Target, a histidine triad family protein from Corynebacterium: MTEIEPSVFTRIINGELPGRFVYRDDVCAAFLTIEPLRYGHVLLVPIEQVDKWTDLDSETWQHLTALSQEIGEAIKTAYDTPRTGFIIAGFDVPHAHIHLFPTEKMSEYDFAKAMAMDATDPKAMDEAAVRIRQHLNTDENGYRNN

Starting design, a 63-residue minibinder: MSEKISRETLRALQREFPEFSDWEIRYLLQFAYQAGIDDDEERLRFFDHWAERMARYRERRRR

A model of the two together, with the target as the first chain:
Amino acid sequence: MTEIEPSVFTRIINGELPGRFVYRDDVCAAFLTIEPLRYGHVLLVPIEQVDKWTDLDSETWQHLTALSQEIGEAIKTAYDTPRTGFIIAGFDVPHAHIHLFPTEKMSEYDFAKAMAMDATDPKAMDEAAVRIRQHLNTDENGYRNN
Amino acid sequence: MSEKISRETLRALQREFPEFSDWEIRYLLQFAYQAGIDDDEERLRFFDHWAERMARYRERRRR
Repeated sequence: MTEIEPSVFTRIINGELPGRFVYRDDVCAAFLTIEPLRYGHVLLVPIEQVDKWTDLDSETWQHLTALSQEIGEAIKTAYDTPRTGFIIAGFDVPHAHIHLFPTEKMSEYDFAKAMAMDATDPKAMDEAAVRIRQHLNTDENGYRNN
Repeated sequence: MSEKISRETLRALQREFPEFSDWEIRYLLQFAYQAGIDDDEERLRFFDHWAERMARYRERRRR
């Protein structure tokens, strides 16, 4: 029997590990990375565990891109930055994900400068989740309040 | 306010919870800190809770 081992993102989505969710629906979830480029750095992740974004079903990919625009606007507004960064890399976790983060300069596009998880301020992480949820009108689990 | 995780604390958790990867232990430590859990007994109970959730999920997958 060949079963794909759940990725760390699948474990977060399934509730096996905790996460700071800002958006959630039947197709995808968005939660804060614990190693942010800047506070407010979100991972947008399809529930379907597919390694490469180029292998995603087109409906799933279109859903992710539409949401990335909405979440990106919420991040930009919540942090009052001129831009939201958009990166797909995918070398660390074999589960497609989009990085969305508030940004004001090119030098912030550098994962070597990401804050280590034991160097982040937990209050700033909780505040990031609250701010972004407010701009998305989602509850503490990421579901729309409407 | 920012507290570095000692290597001994990390190694002890790795030994006690071999079902978690090194990354997952560090991940759970972040959330334990957030919940105000900073003593050894409370931290172990927190890790036991998440280990139990992982075990229940794996049991459902075997079906």

The site centres on a target loop running from Gly15 to Arg20, with Leu17 and Pro18 offering a nonpolar surface. Nearby lie a helix bearing Val8, Arg11 and Ile12, a loop bearing Ile34, and the stretch from Met117 to Met125. The binder meets this surface with its second and third helices. All structures and binding outcomes here are computed, not measured.

## Trial 1: Q30T, Y57I and R58V

Here is the call for Q30T, Y57I and R58V together: predicted binding is up. In the binder's second helix, Gln30 hydrogen bonds to target Thr120, whereas the shorter Thr30 rests against target Ile34 and Met117. In the third helix, Ile57 trades the tyrosine's hydrogen bond to target Asn14 for packing along target Gly15 and Glu16. Val58 gives up a salt bridge to target Glu5 but removes a positive charge from beside target Arg11.

Closer nonpolar packing and less repulsion are plausible reasons, though no one mutation can take the credit. All three carry forward as the current lead.

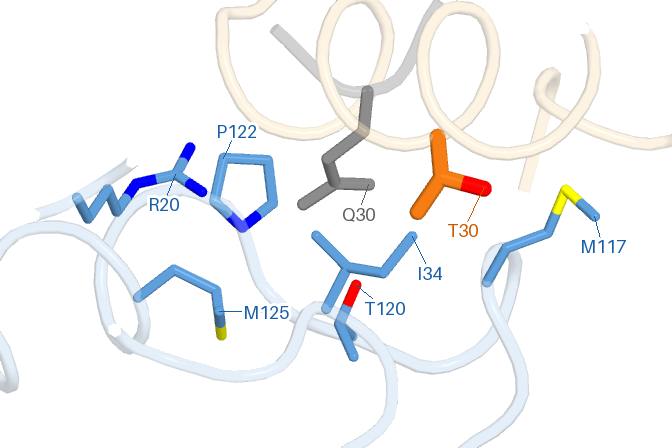
Q30T near target Ile34, Met117 and Thr120, with the old side chain in gray, the new one in orange and target residues in blue. The close-ups each come from a single predicted structure, whose polar contacts are dashed; the text counts only contacts that most of the models share.

## Trial 2: E3D, R26A and Y27I

Under E3D, R26A and Y27I, predicted affinity for the target goes down. Binder position 3, in a loop, hardly engages the target before or after, and binder Ala26 still touches target Met117 as the arginine does.

The larger change is at binder Tyr27, in the second helix. It lies across target Ile12, Leu17, Pro18 and Ile34 and hydrogen bonds to the Pro18 backbone, while isoleucine keeps only the packing on Pro18 and Ile34. That makes Y27I the main suspect, although this trial cannot separate the mutations. None is kept.

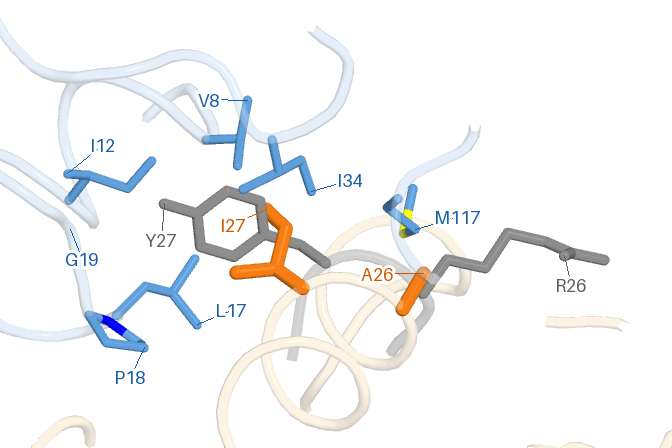
Y27I and R26A near target Ile12, Leu17, Pro18, Ile34 and Met117.

## Trial 3: F31L

Note on F31L: predicted binding goes down sharply. Binder Phe31, in the second helix, spreads its ring over target Pro18, Gly19 and Arg20. Leucine reaches only Pro18. Glycine has no side chain, so a flat ring can lie close to the backbone there, and a branched aliphatic group probably covers that surface poorly. The current lead keeps Phe31.

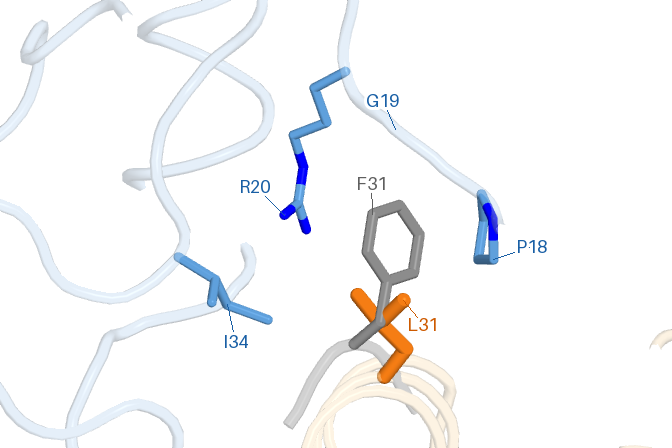
F31L beside target Pro18, Gly19 and Arg20.

## Trial 4: Q34V

The call for Q34V is that predicted binding is far down. In the current lead, Gln34 of the binder's second helix hydrogen bonds to target Arg20, Thr120 and the backbone of target Ile34, and leans on target Met125. With valine, the complex cannot be placed reliably, so there are no new contacts to read. Valine is short, has no side-chain donor or acceptor and suits helices poorly, any of which could contribute. Gln34 stays.

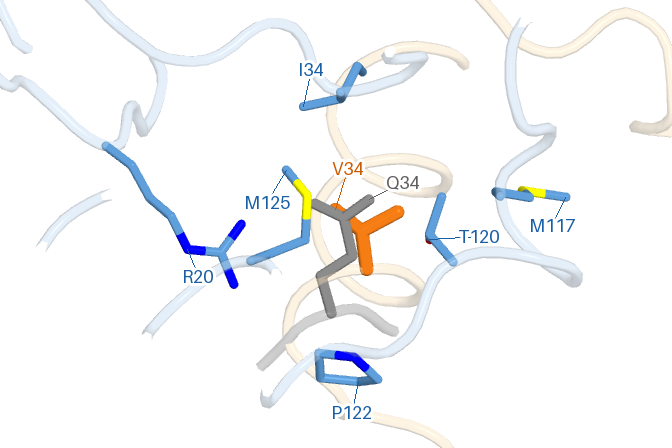
Q34V with target Arg20, Ile34, Thr120 and Met125.

## Trial 5: E3D

Under E3D alone, modelled affinity holds steady. Binder Glu3 only grazes target Asp118, and the aspartate sits near that like charge at no evident cost. This suggests that the loss in trial 2 comes from R26A, Y27I or both. The current lead is unchanged.

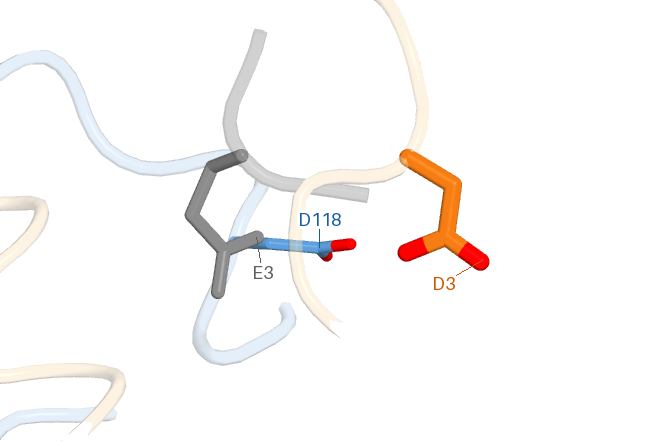
E3D near target Asp118, with the old binder laid onto the new pose.

## Trial 6: Y27M

Note on Y27M: computed binding goes down. Methionine at binder position 27 preserves the tyrosine's packing against target Ile12, Leu17, Pro18 and Ile34, but loses the hydrogen bond to the Pro18 backbone. Isoleucine in trial 2 lacks that bond too. The inference is that nonpolar contact alone is not enough, and that the hydroxyl, perhaps helped by the rigid ring, matters. Tyr27 remains.

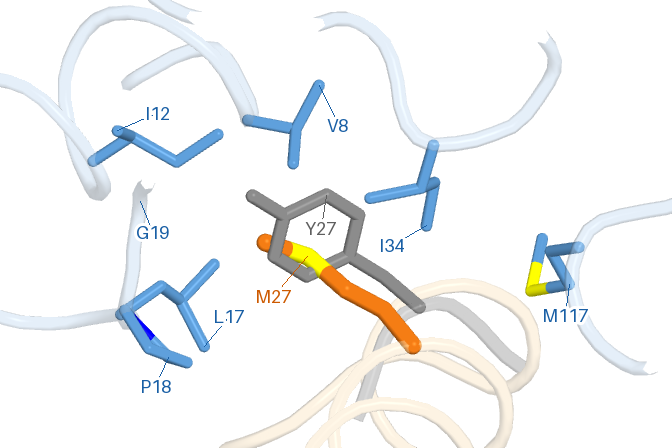
Y27M among target Ile12, Leu17, Pro18 and Ile34.

## Trial 7: I5Q

Here is the call for I5Q: predicted binding is flat. This position lies in the binder's opening loop, and neither isoleucine nor glutamine holds a lasting contact with the target in this comparison. The added polarity has little to act on, and the mutation is not adopted.

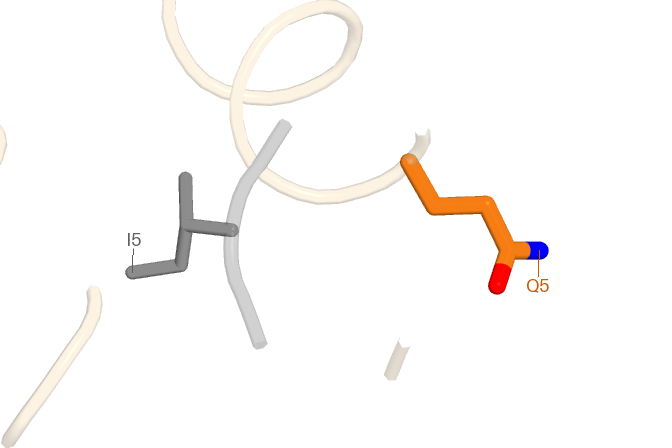
I5Q with the old binder laid onto the new pose and no target residue close enough to draw.

## Trial 8: M1N

Under M1N, expected affinity is about the same. Binder Met1 brushes target Asp118, Ala119 and Thr120, while asparagine makes no stable contact. Binder Arg26 also slips off target Met117. Chain ends are often mobile, and these contacts seem to be worth little. Met1 stays.

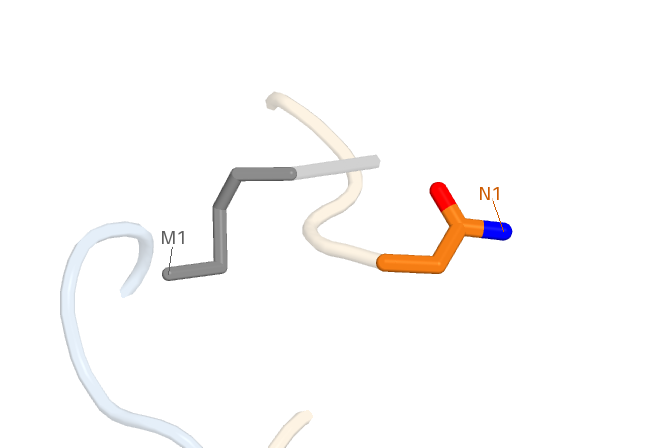
M1N with the old binder laid onto the new pose and no target residue within drawing range.

## Trial 9: Q34N

Note on Q34N: predicted binding goes down. Asparagine offers the same amide as binder Gln34 on an arm one carbon shorter. It still hydrogen bonds to target Thr120, but now bonds to target Arg20 through its own backbone, and it loses both the bond to the target Ile34 backbone and the packing on target Met125. Reach appears to matter as well as chemistry. The current lead stands.

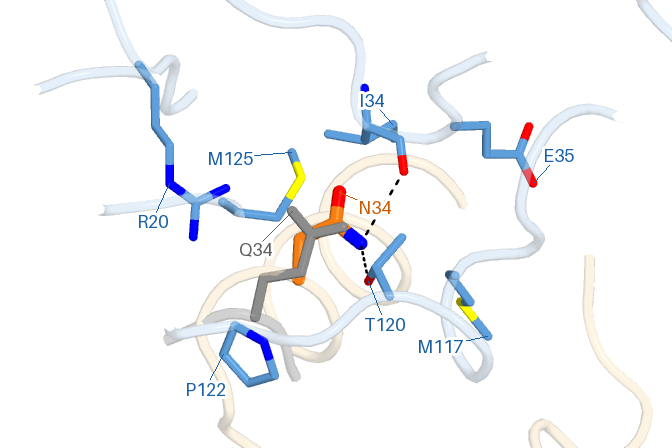
Q34N among target Arg20, Ile34, Thr120 and Met125.

## Trial 10: Q34L

For Q34L, the call is that modelled binding is down. Leucine at binder position 34 packs against target Ile34 and Thr120, and its backbone bonds to target Arg20. It cannot make the glutamine's side-chain hydrogen bonds, however, and the contact with target Met125 goes too. Nonpolar bulk seems a poor exchange where the target offers polar partners, and the mutation is dropped.

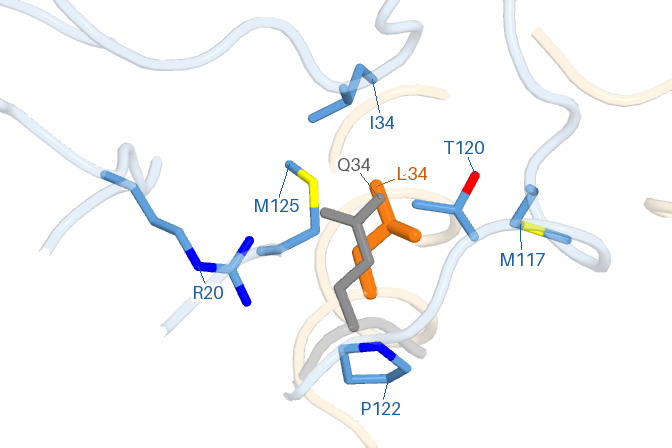
Q34L next to target Arg20, Ile34 and Thr120.

## Trial 11: E24F

Under E24F, predicted affinity falls steeply. Binder Glu24, in the second helix, forms a salt bridge with target Arg11 and lies against target Leu17. The phenylalanine variant yields no trustworthy arrangement of the two proteins. Losing the charge pair and crowding the site with a ring are both possible causes, and this trial cannot distinguish them. Glu24 is retained.

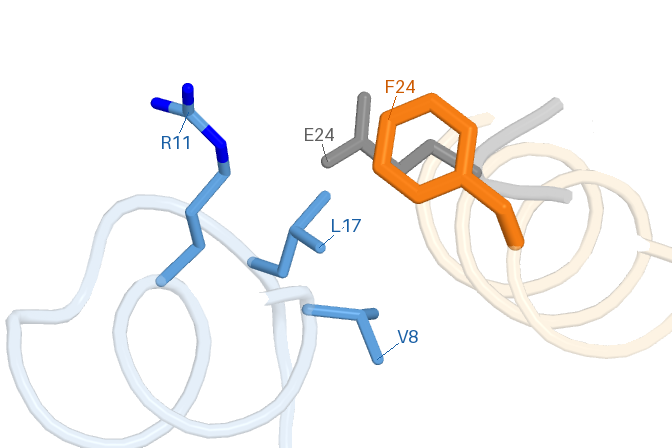
E24F near target Val8, Arg11 and Leu17.

## Trial 12: Q34R

Note on Q34R: computed binding goes down. Arginine at binder position 34 makes none of the glutamine's hydrogen bonds. It lies instead against target Asp126, with its positive charge close to target Arg133. Repulsion may add to the cost, but the shared lesson is broader: valine, asparagine, leucine and arginine all fall short, probably because none combines glutamine's length with its neutral amide. The current lead keeps Gln34.

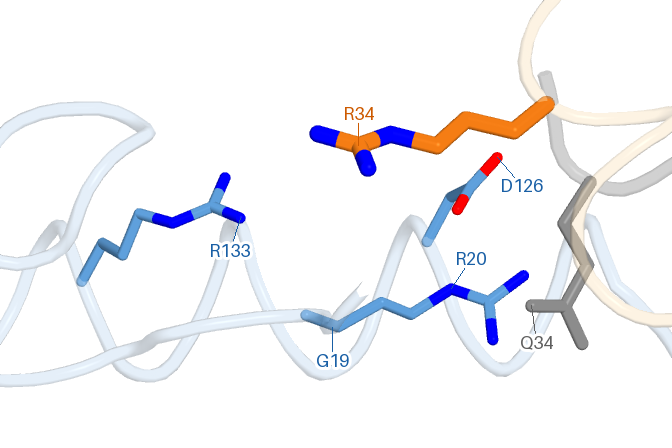
Q34R near target Arg20, Asp126 and Arg133, with the old binder laid onto the new pose.

## Trial 13: A35Q

Here is the call for A35Q: predicted binding is up. Ala35, in the binder's second helix, only skims target Arg20, and glutamine makes similarly faint contact with target Arg20 and Pro122. Elsewhere, binder Glu24 gains packing on target Val8, and binder Gln34 loses its side-chain bond to Arg20, which suggests that this bond is dispensable. The contacts do not clearly explain the gain. A35Q joins the current lead.

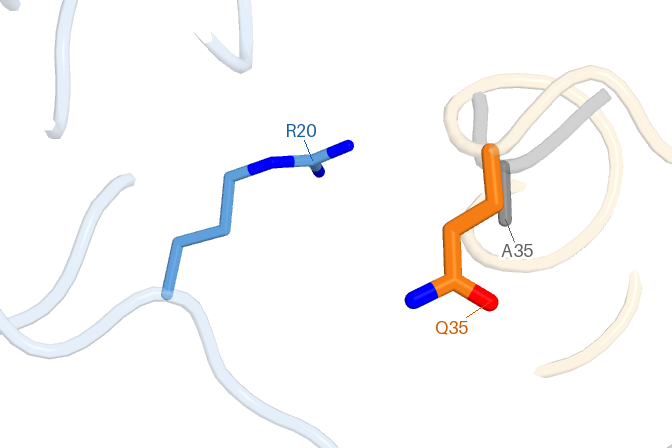
A35Q beside target Arg20.

## Trial 14: I5E

Under I5E, modelled affinity holds steady. In the current lead, binder Ile5 now touches target Asp118 and hydrogen bonds to it through the backbone. Glutamate keeps neither contact, at no apparent cost. Together with I5Q, this suggests that the loop position contributes little. The mutation is left out.

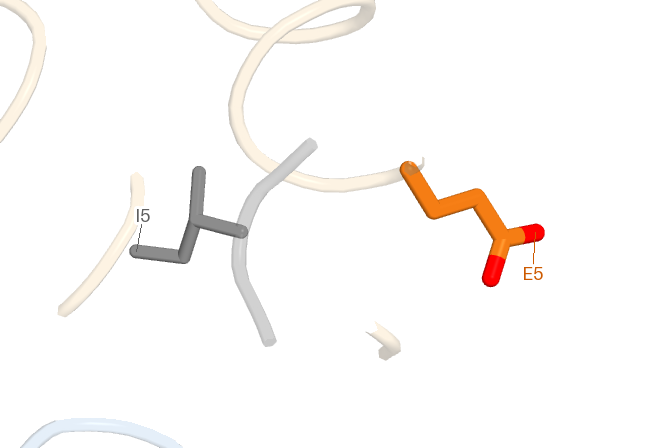
I5E with the old binder laid onto the new pose and no target residue near enough to show.

## Trial 15: W23M

Note on W23M: predicted binding goes up. Both tryptophan and methionine at binder position 23, in the second helix, pack against target Val8. Next door, binder Glu24 shifts its packing from Val8 to target Arg11, its salt-bridge partner. A slimmer, more flexible side chain may let this end of the helix settle better, though the contacts give only modest support for that idea. W23M is carried forward.

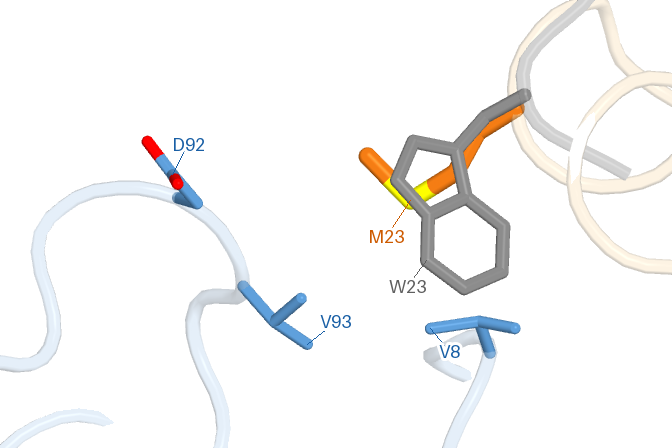
W23M with target Val8, Asp92 and Val93.

## Trial 16: E42A

The call for E42A is that expected binding is flat. Binder Glu42 sits in the third helix without any persistent contact to the target, and so does the alanine. Removing a charge away from the interface makes no evident difference, and the current lead stays as it is.

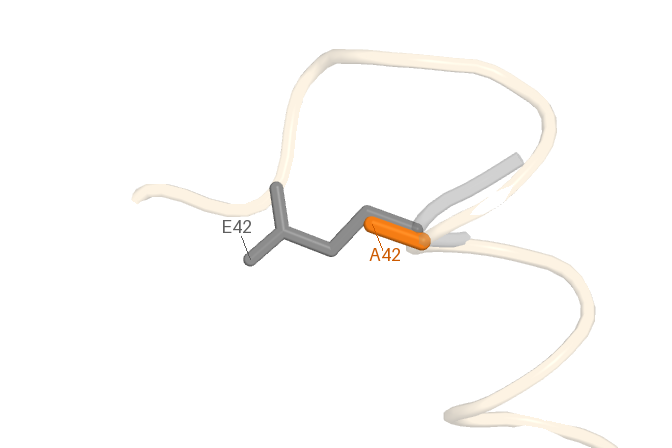
E42A, with no target residue close enough to draw.

## Trial 17: M1V

Under M1V, predicted affinity is essentially unchanged. Binder Met1 now glances off target Glu35, and valine finds no steady partner. As with M1N, the first residue seems to matter little, and the mutation is not kept.

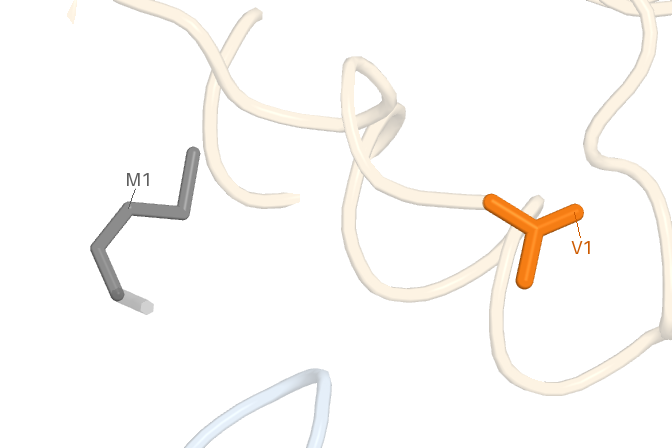
M1V with the old binder laid onto the new pose and no target residue close enough to appear.

## What the predictions favor

The best design overall carries W23M, Q30T, A35Q, Y57I and R58V. It is predicted to bind far better than the start, with a confidently modelled interface.

Final sequence: MSEKISRETLRALQREFPEFSDMEIRYLLTFAYQQGIDDDEERLRFFDHWAERMARIVERRRR

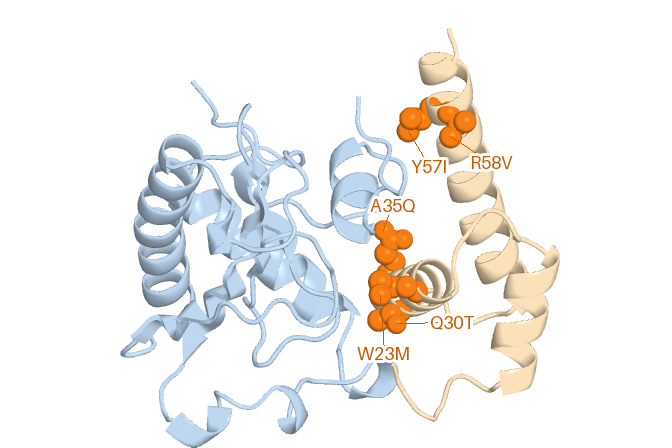
The whole final complex, with the target in pale blue, the binder in pale orange and the side chains that differ from the start as orange spheres.

The predictions favor a binder whose second helix covers the target's Leu17 and Pro18 surface and anchors itself with polar contacts on either side. Binder position 27 favors tyrosine, which both packs and bonds to the target Pro18 backbone, and position 31 favors an aromatic ring across target Pro18 to Arg20. Position 34 favors glutamine, which reaches target Thr120 and the target Ile34 backbone. Position 24 favors keeping the glutamate that pairs with target Arg11.

Around this core, methionine is preferred to tryptophan at binder position 23, and glutamine to alanine at 35. Binder Thr30, Ile57 and Val58 are supported only as a set. Binder Leu28 and Trp50 also cover target Leu17 and Pro18, but their importance is untested.

The changes to avoid are aliphatic replacements for the rings at binder positions 27 and 31, a bulky ring at 24, and shorter, nonpolar or positively charged side chains at 34. The single mutations tried at binder positions 1, 3, 5 and 42 leave predicted binding about where it is.